The target is a DNA-directed RNA polymerase subunit from Eurotiales, or possibly one domain of it.

Target sequence: MFFLKEETKVVVLHPSYFGPNVKEYLVNRLNEEEEGRCTGDHFVICVMDMVDIGEGRVIPGSGAAEYTIKYRAIIWKPFRGETVDAIVTSVKPTGIFTLAGPLSVFIARKNIPSDIKWEPGANPPQYTDHADQVIEKGTSLRLKILGVKPDVSNINAIGTIKEDYLGYGPIPWPTRSCPCDETNNLQNTLRDQSGRAVMAQLSNMSLHRSRRVFFTS

Starting minibinder, 66 residues: SRKMLKRMIDQLMIEIFELSMVIMYYEFLLEENGEDDDINRILDGLFATRQRWLMTLREWMEEYNQ

Modelled complex:
Amino acid sequence: MFFLKEETKVVVLHPSYFGPNVKEYLVNRLNEEEEGRCTGDHFVICVMDMVDIGEGRVIPGSGAAEYTIKYRAIIWKPFRGETVDAIVTSVKPTGIFTLAGPLSVFIARKNIPSDIKWEPGANPPQYTDHADQVIEKGTSLRLKILGVKPDVSNINAIGTIKEDYLGYGPIPWPTRSCPCDETNNLQNTLRDQSGRAVMAQLSNMSLHRSRRVFFTS
Amino acid sequence: SRKMLKRMIDQLMIEIFELSMVIMYYEFLLEENGEDDDINRILDGLFATRQRWLMTLREWMEEYNQ
């Protein structure tokens, strides 16, 4: 789910950057450091705006200045039970490795429908039901998150395609015309930190899927 | 060649990451279902494999940076 979150960051600035453009530099520095970062709890999608840029405090001994910056960011946080669309990055006898935006999701063998089987010796490597379904690198899957495993600077998840309405389906990815135009999409899923909708919910993540490529940390 | 060594390093990093996802899955099963001797045996093997791959990765990275 996408959220709007107010964050505070301390940025240390080398004296060589002091001058009339210090605020512009701090904004650029903040954007570079925060966008795409995983905090271990959530992914920072983009910095939306600066709430406050504190006055610099010179650090004794170094001559550098410490700035405390308050900003708002659009973040993404995965939840157990959430259904997401993911791209297969690899398949192995152990299961299917996928990427849902910035989130790595592993689908273990037991979470794959029993009629979809590992095909030994196939090139490319694949799972198939020997009919109309082939799961290989690049396949789009709809999966349900079973567990979220945060780490220090990363989040991984475990998913399933073993339920109704999950698994292989038509891929609306790269060239499909979106029925929602660009003026409409970002407002549809944004929520504040209490979970209340801040703007209209984003439709079907079509714009957000294209932006998910930007969330690599 | 240096280019071949870079590709080998990149591929090994991907394999280590994917093995770590499998380890995570078995750890998740222990959390959900409690201790299981068969799962712990599988995990011991996966940890040993990952350790060997990390040692190989370190050796290749040292060679690449020379």

All structures and outcomes below were computed, and none has been confirmed by experiment.

## Mutant 1: F17L

F17L gave a binder predicted to be about on par with the starting design. F17, in the binder's first helix, had rested against target S104, whereas the smaller leucine found no lasting partner. Losing that contact at no apparent cost suggested that it contributed little, which would be reasonable for an aromatic ring beside a small, polar serine. The starting sequence remained the working design.

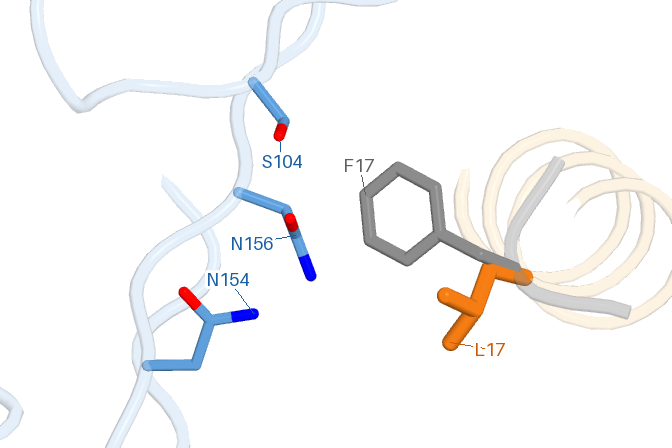
F17L, with the old side chain in gray, the new one in orange, and target S104, N154 and N156 in blue. In every panel, a dashed line is a polar contact in that particular model; the discussion ignores those that don't recur across predictions.

## Mutant 2: M24L

With M24L installed, the binder was predicted to be inferior to the working design. M24, also in the first helix, had lain against target K149, N156 and I158. The mutant could not be placed reliably on the target, so the contacts of leucine were unknown.

The two side chains are similar in size and both hydrophobic, but methionine is slender and flexible while leucine is branched. The branch may have fitted poorly against these strand residues. M24 was kept.

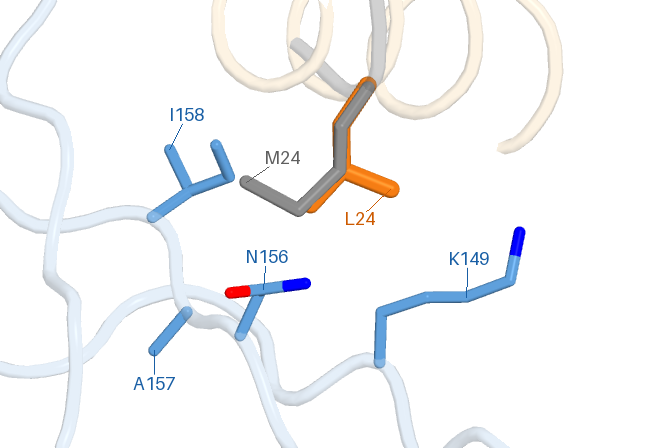
M24L beside target K149, N156, A157 and I158.

## Mutant 3: M13I and L29E

Had M13I and L29E been adopted, the target would have been held about equally tightly, according to the prediction. Neither methionine nor isoleucine at binder position 13 touched the target consistently. L29, further along the first helix, had also lacked a partner, but glutamate there formed a salt bridge with K110 in a target loop.

The new charge pair came with no net gain. Exposed salt bridges often add little, because both partners are already well solvated by water, although the two substitutions could also have offset each other. Neither was carried forward.

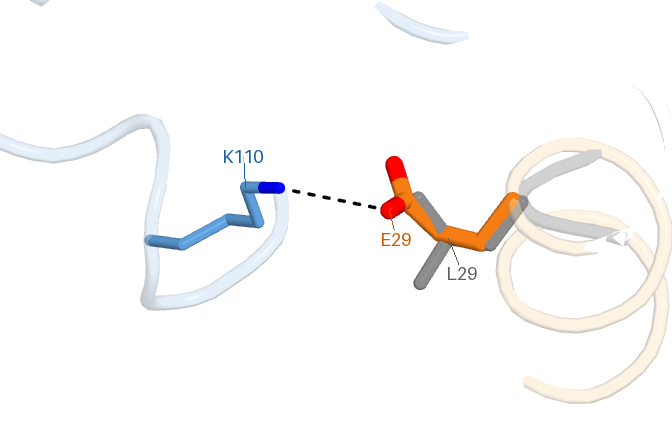
L29E beside target K110.

## Mutant 4: M13I and E31D

In terms of predicted binding, M13I with E31D was a step backward from the working design. Binder E31 had formed a salt bridge with target K149, while M13 had no regular partner. The mutant's position on the target was too uncertain to show new contacts.

Aspartate keeps the negative charge but is one methylene shorter and less favorable in a helix, so it may have reached the lysine less easily. Since M13I had also appeared in the neutral mutant 3, E31D was the likelier cause, though it was not tested alone. Both substitutions were dropped.

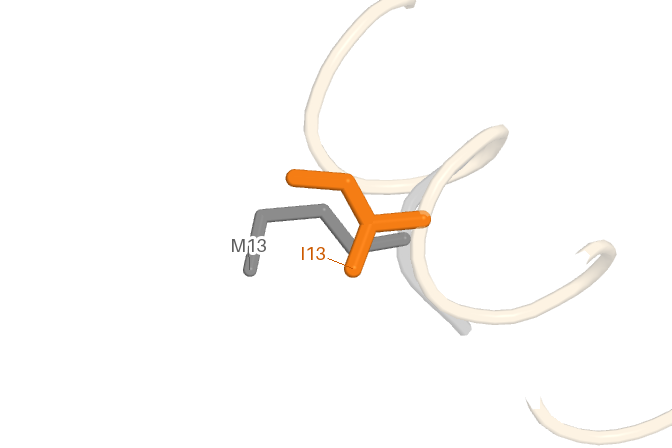
M13I, with no target residue near enough to be drawn.

## Mutant 5: F17W and M21I

For the mutant carrying F17W and M21I, binding was expected to be far weaker than the working design's. Binder M21 had occupied the middle of the interface, against target F97, S104, V105, F106 and N156, with F17 one helical turn away on S104. No dependable arrangement of the mutant complex emerged.

Tryptophan added bulk at one position, while isoleucine replaced a long, adaptable side chain with a shorter, β-branched one at the other. Either could have disturbed the fit against the target's strands, and this mutant could not separate them. The working design was unchanged.

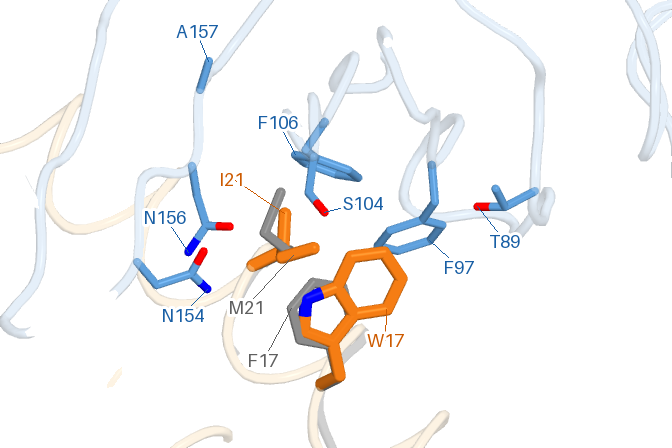
F17W and M21I laid onto the working design's pose, with target T89, F97, S104, F106, N154, N156 and A157.

## Mutant 6: M21I

With M21I alone in place, the modelled binder plausibly bound about as well as the working design. It sat on the target differently, however. I21 touched G101 and had left the patch around target F97 and F106 that methionine had covered.

The similar outcome therefore did not show that isoleucine could fill methionine's place. It did suggest that the large loss in mutant 5 involved F17W, alone or in combination with M21I. M21 was retained.

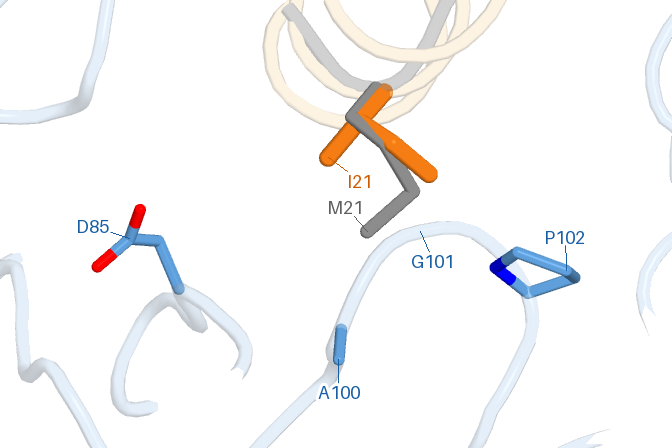
M21I, with the old binder laid onto the new pose near target D85, A100, G101 and P102.

## Mutant 7: M13A

M13A gave a binder predicted to be far better than the working design. Neither the methionine nor the alanine made a persistent contact with the target, so the contacts did not explain the gain.

Alanine strongly favors helix formation and takes up little room. It may have steadied the first helix or removed bulk that hindered a good fit, but both ideas were inferences. The M13A mutant became the working design.

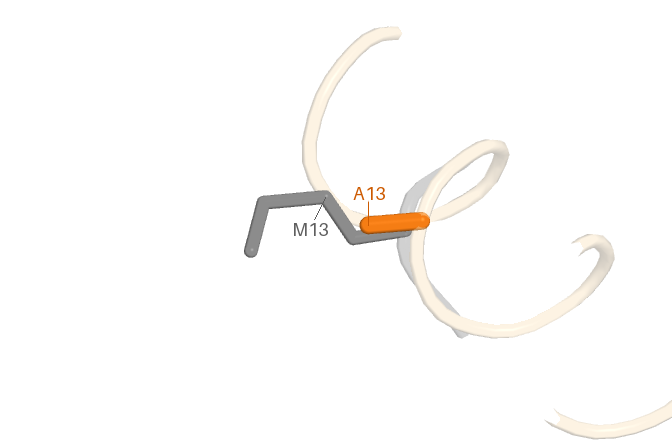
M13A, with no target residue within drawing range.

## Mutant 8: V22L

With V22L installed, the computed binding was inferior to that of the new working design. Binder V22 had nestled against target T94, F97 and F106. Leucine kept T94 and F106 but lost F97, and the binder shifted on the target.

A larger hydrophobic residue helps only where there is room for it. Compact valine appeared to suit the space beside the aromatic rings, and leucine's extra reach probably nudged the helix out of position. V22 stayed.

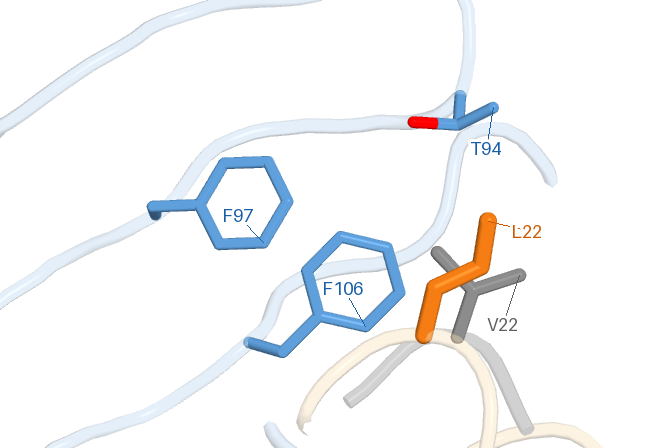
V22L against target T94, F97 and F106.

## Mutant 9: A13M and W60Y

Had A13M and W60Y been adopted, the predicted hold on the target would have been far weaker. Neither A13 nor W60, which lay in the binder's second helix, had been in sustained contact with the target, and the mutant could not be positioned with any certainty.

A13M reversed the substitution that had brought the large gain in mutant 7, so it could have accounted for the loss by itself. Any separate effect of the smaller aromatic at position 60 remained unknown. The working design kept A13 and W60.

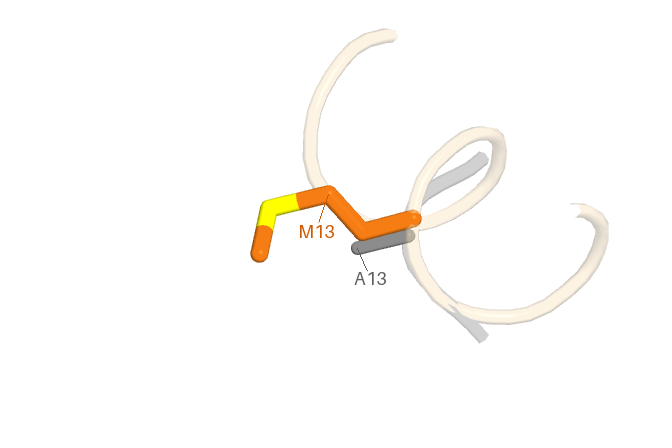
A13M, with no target residue close enough to show.

## Mutant 10: A13I and E31Y

In terms of modelled binding, A13I with E31Y was a step backward. The binder took up a different pose, in which I13 met target L4 and I74, whereas alanine had had no partner. Y31 made no stable contact, and the salt bridge from E31 to target K149 was gone.

Uncharged tyrosine could not replace glutamate in a charge pair, and isoleucine restored bulk where a small residue had been favored. Either change might have caused the loss, and the new hydrophobic contacts evidently did not make up for it. Neither substitution was kept.

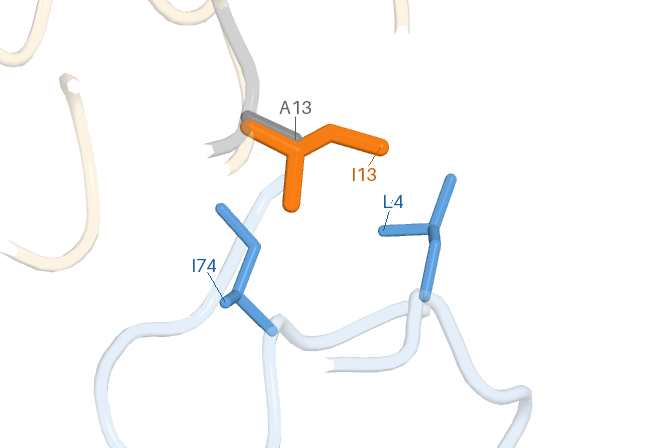
A13I, with the old binder laid onto the new pose beside target L4 and I74.

## Mutant 11: F28W

For the F28W mutant, binding was expected to be roughly on par with the working design's. F28, toward the end of the binder's first helix, had covered target L146, G147 and I158, and tryptophan covered the same residues.

Glycine has no side chain, so a strand containing it can offer an open surface to a flat ring. That surface seemed to accept either aromatic, with no reward for the larger one. F28 was retained.

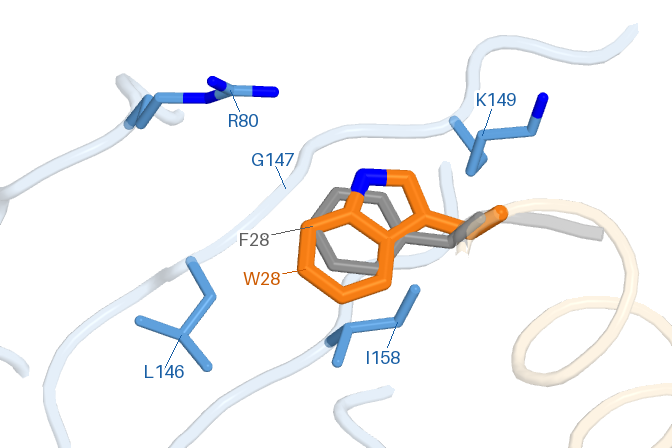
F28W with target R80, L146, G147, K149 and I158.

## Mutant 12: M21N and E32Q

With M21N and E32Q in place, the binder was predicted to bind the target far worse. M21 had filled the largely hydrophobic patch around target F97, V105 and F106, and E32 had formed a salt bridge with R80 in a target loop. The mutant yielded no trustworthy pose.

Short, polar asparagine would be a poor match for aromatic rings, and glutamine keeps glutamate's shape but lacks the charge that attracts arginine. Both were credible causes, and their shares could not be separated. The working design stayed as it was.

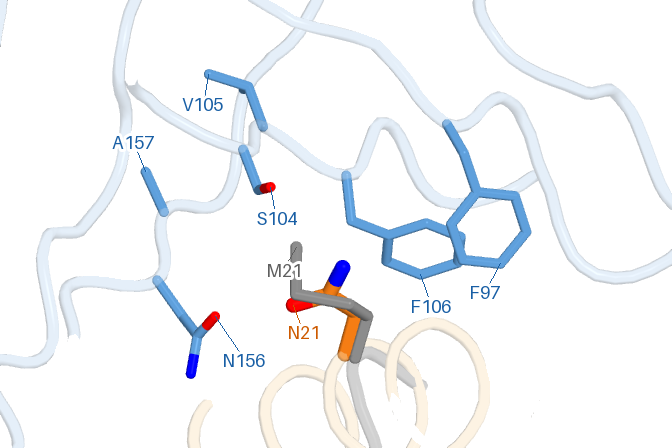
M21N among target F97, S104, V105, F106, N156 and A157.

## Mutant 13: R50N and Q51M

R50N with Q51M gave a binder predicted to be better than the working design. Both positions lay in the binder's second helix, and neither original residue had engaged the target steadily. N50 now formed a hydrogen bond with target Q201, and M51 leaned against target M205. The binder also shifted, bringing its I16 onto target V198 and its F17 onto target S194 and A197.

All these new partners belonged to a helical part of the target. Pairing amide with amide and methionine with methionine made chemical sense, and the broader interface probably explained the gain, though neither substitution could be credited alone. Both joined M13A in the working design.

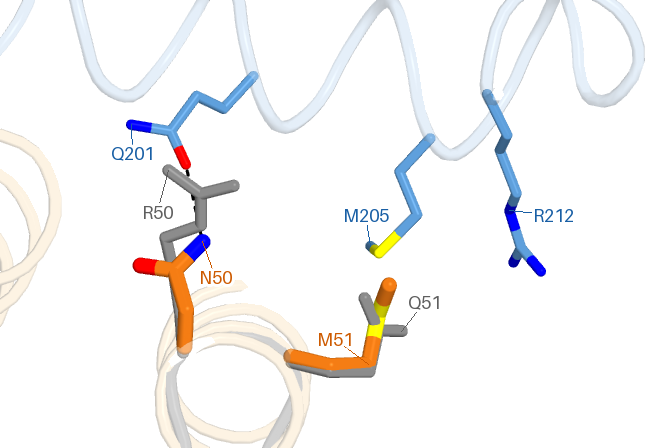
R50N and Q51M, with the old binder laid onto the new pose near target Q201, M205 and R212.

## Mutant 14: V22N

With V22N installed, the binder was expected to be far inferior to the working design. Binder V22 had been seated against target F97 and F106, and the mutant had no well-defined placement from which to read contacts.

Asparagine is close to valine in size, but burying its amide against phenylalanine rings would cost hydrogen bonds to water and offer little in return. Together with V22L, this suggested that the site called for a side chain both compact and nonpolar. V22 was kept.

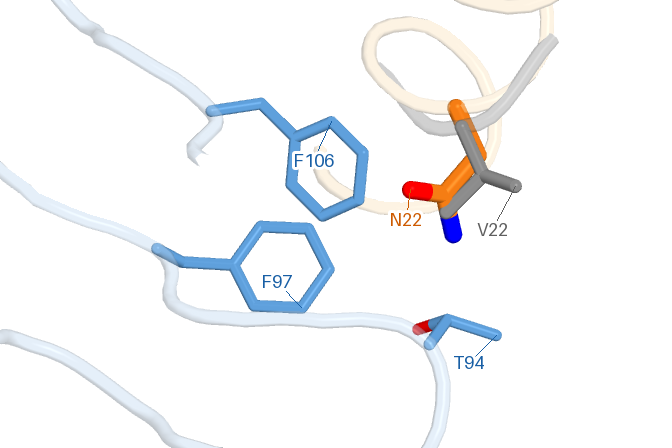
V22N laid onto the working design's pose, beside target T94, F97 and F106.

## Mutant 15: F28L

Had F28L been adopted, the target would have been held more weakly, according to the prediction. In the working design, F28 spanned target L146, G147, K149 and I158. Leucine reached only I158, and the neighboring binder residue M24 lost its own contact with I158.

Since tryptophan had been tolerated here in an earlier working design, a broad aromatic face seemed to matter more than hydrophobicity alone. F28L was not carried forward.

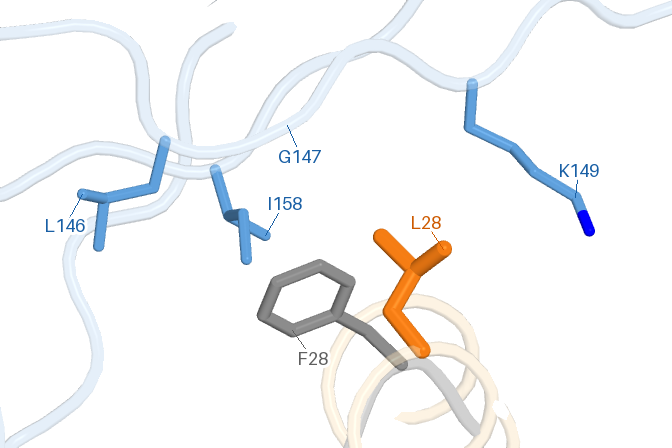
F28L against target L146, G147, K149 and I158.

## What the predictions favored

The best design overall was mutant 13, which carried M13A, R50N and Q51M and was predicted to bind far better than the start.

Its sequence: SRKMLKRMIDQLAIEIFELSMVIMYYEFLLEENGEDDDINRILDGLFATNMRWLMTLREWMEEYNQ

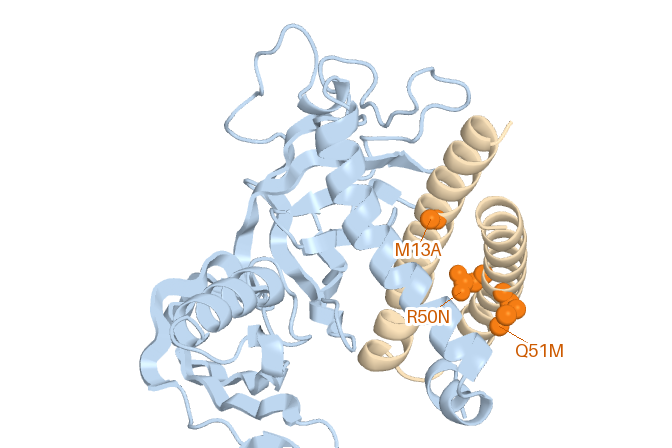
The whole final complex, with the target in pale blue, the binder in pale orange, and the side chains introduced by M13A, R50N and Q51M as orange spheres.

The predictions favored a binder whose first helix laid a hydrophobic face across the target's strands. Flexible methionines suited binder positions 21 and 24, compact valine suited position 22 beside target F97 and F106, and an aromatic ring suited position 28 over target L146 and G147. Binder Y25, which was never varied, added contacts with target F106, A108 and I158.

Glutamates flanked that face. Binder E15 and E18 paired with target K92, E31 with K149, and E32 with R80, while E18 also hydrogen-bonded to target S90. Their individual value was less certain, because none was substituted alone.

The predictions also favored alanine at binder position 13, despite its lack of a target partner, and an interface that extended onto the target's helical region. There, binder N50 supplied a hydrogen bond to target Q201, while binder I16, F17, M51, L54 and M61 supplied nonpolar surface along the stretch from target S194 to M205.

The clearest things to avoid were a longer or polar side chain at position 22, leucine at 24 or 28, and methionine at 13. On the weaker evidence of double mutants, the predictions also disfavored tryptophan at 17, asparagine at 21, and replacement of the glutamates at 31 and 32.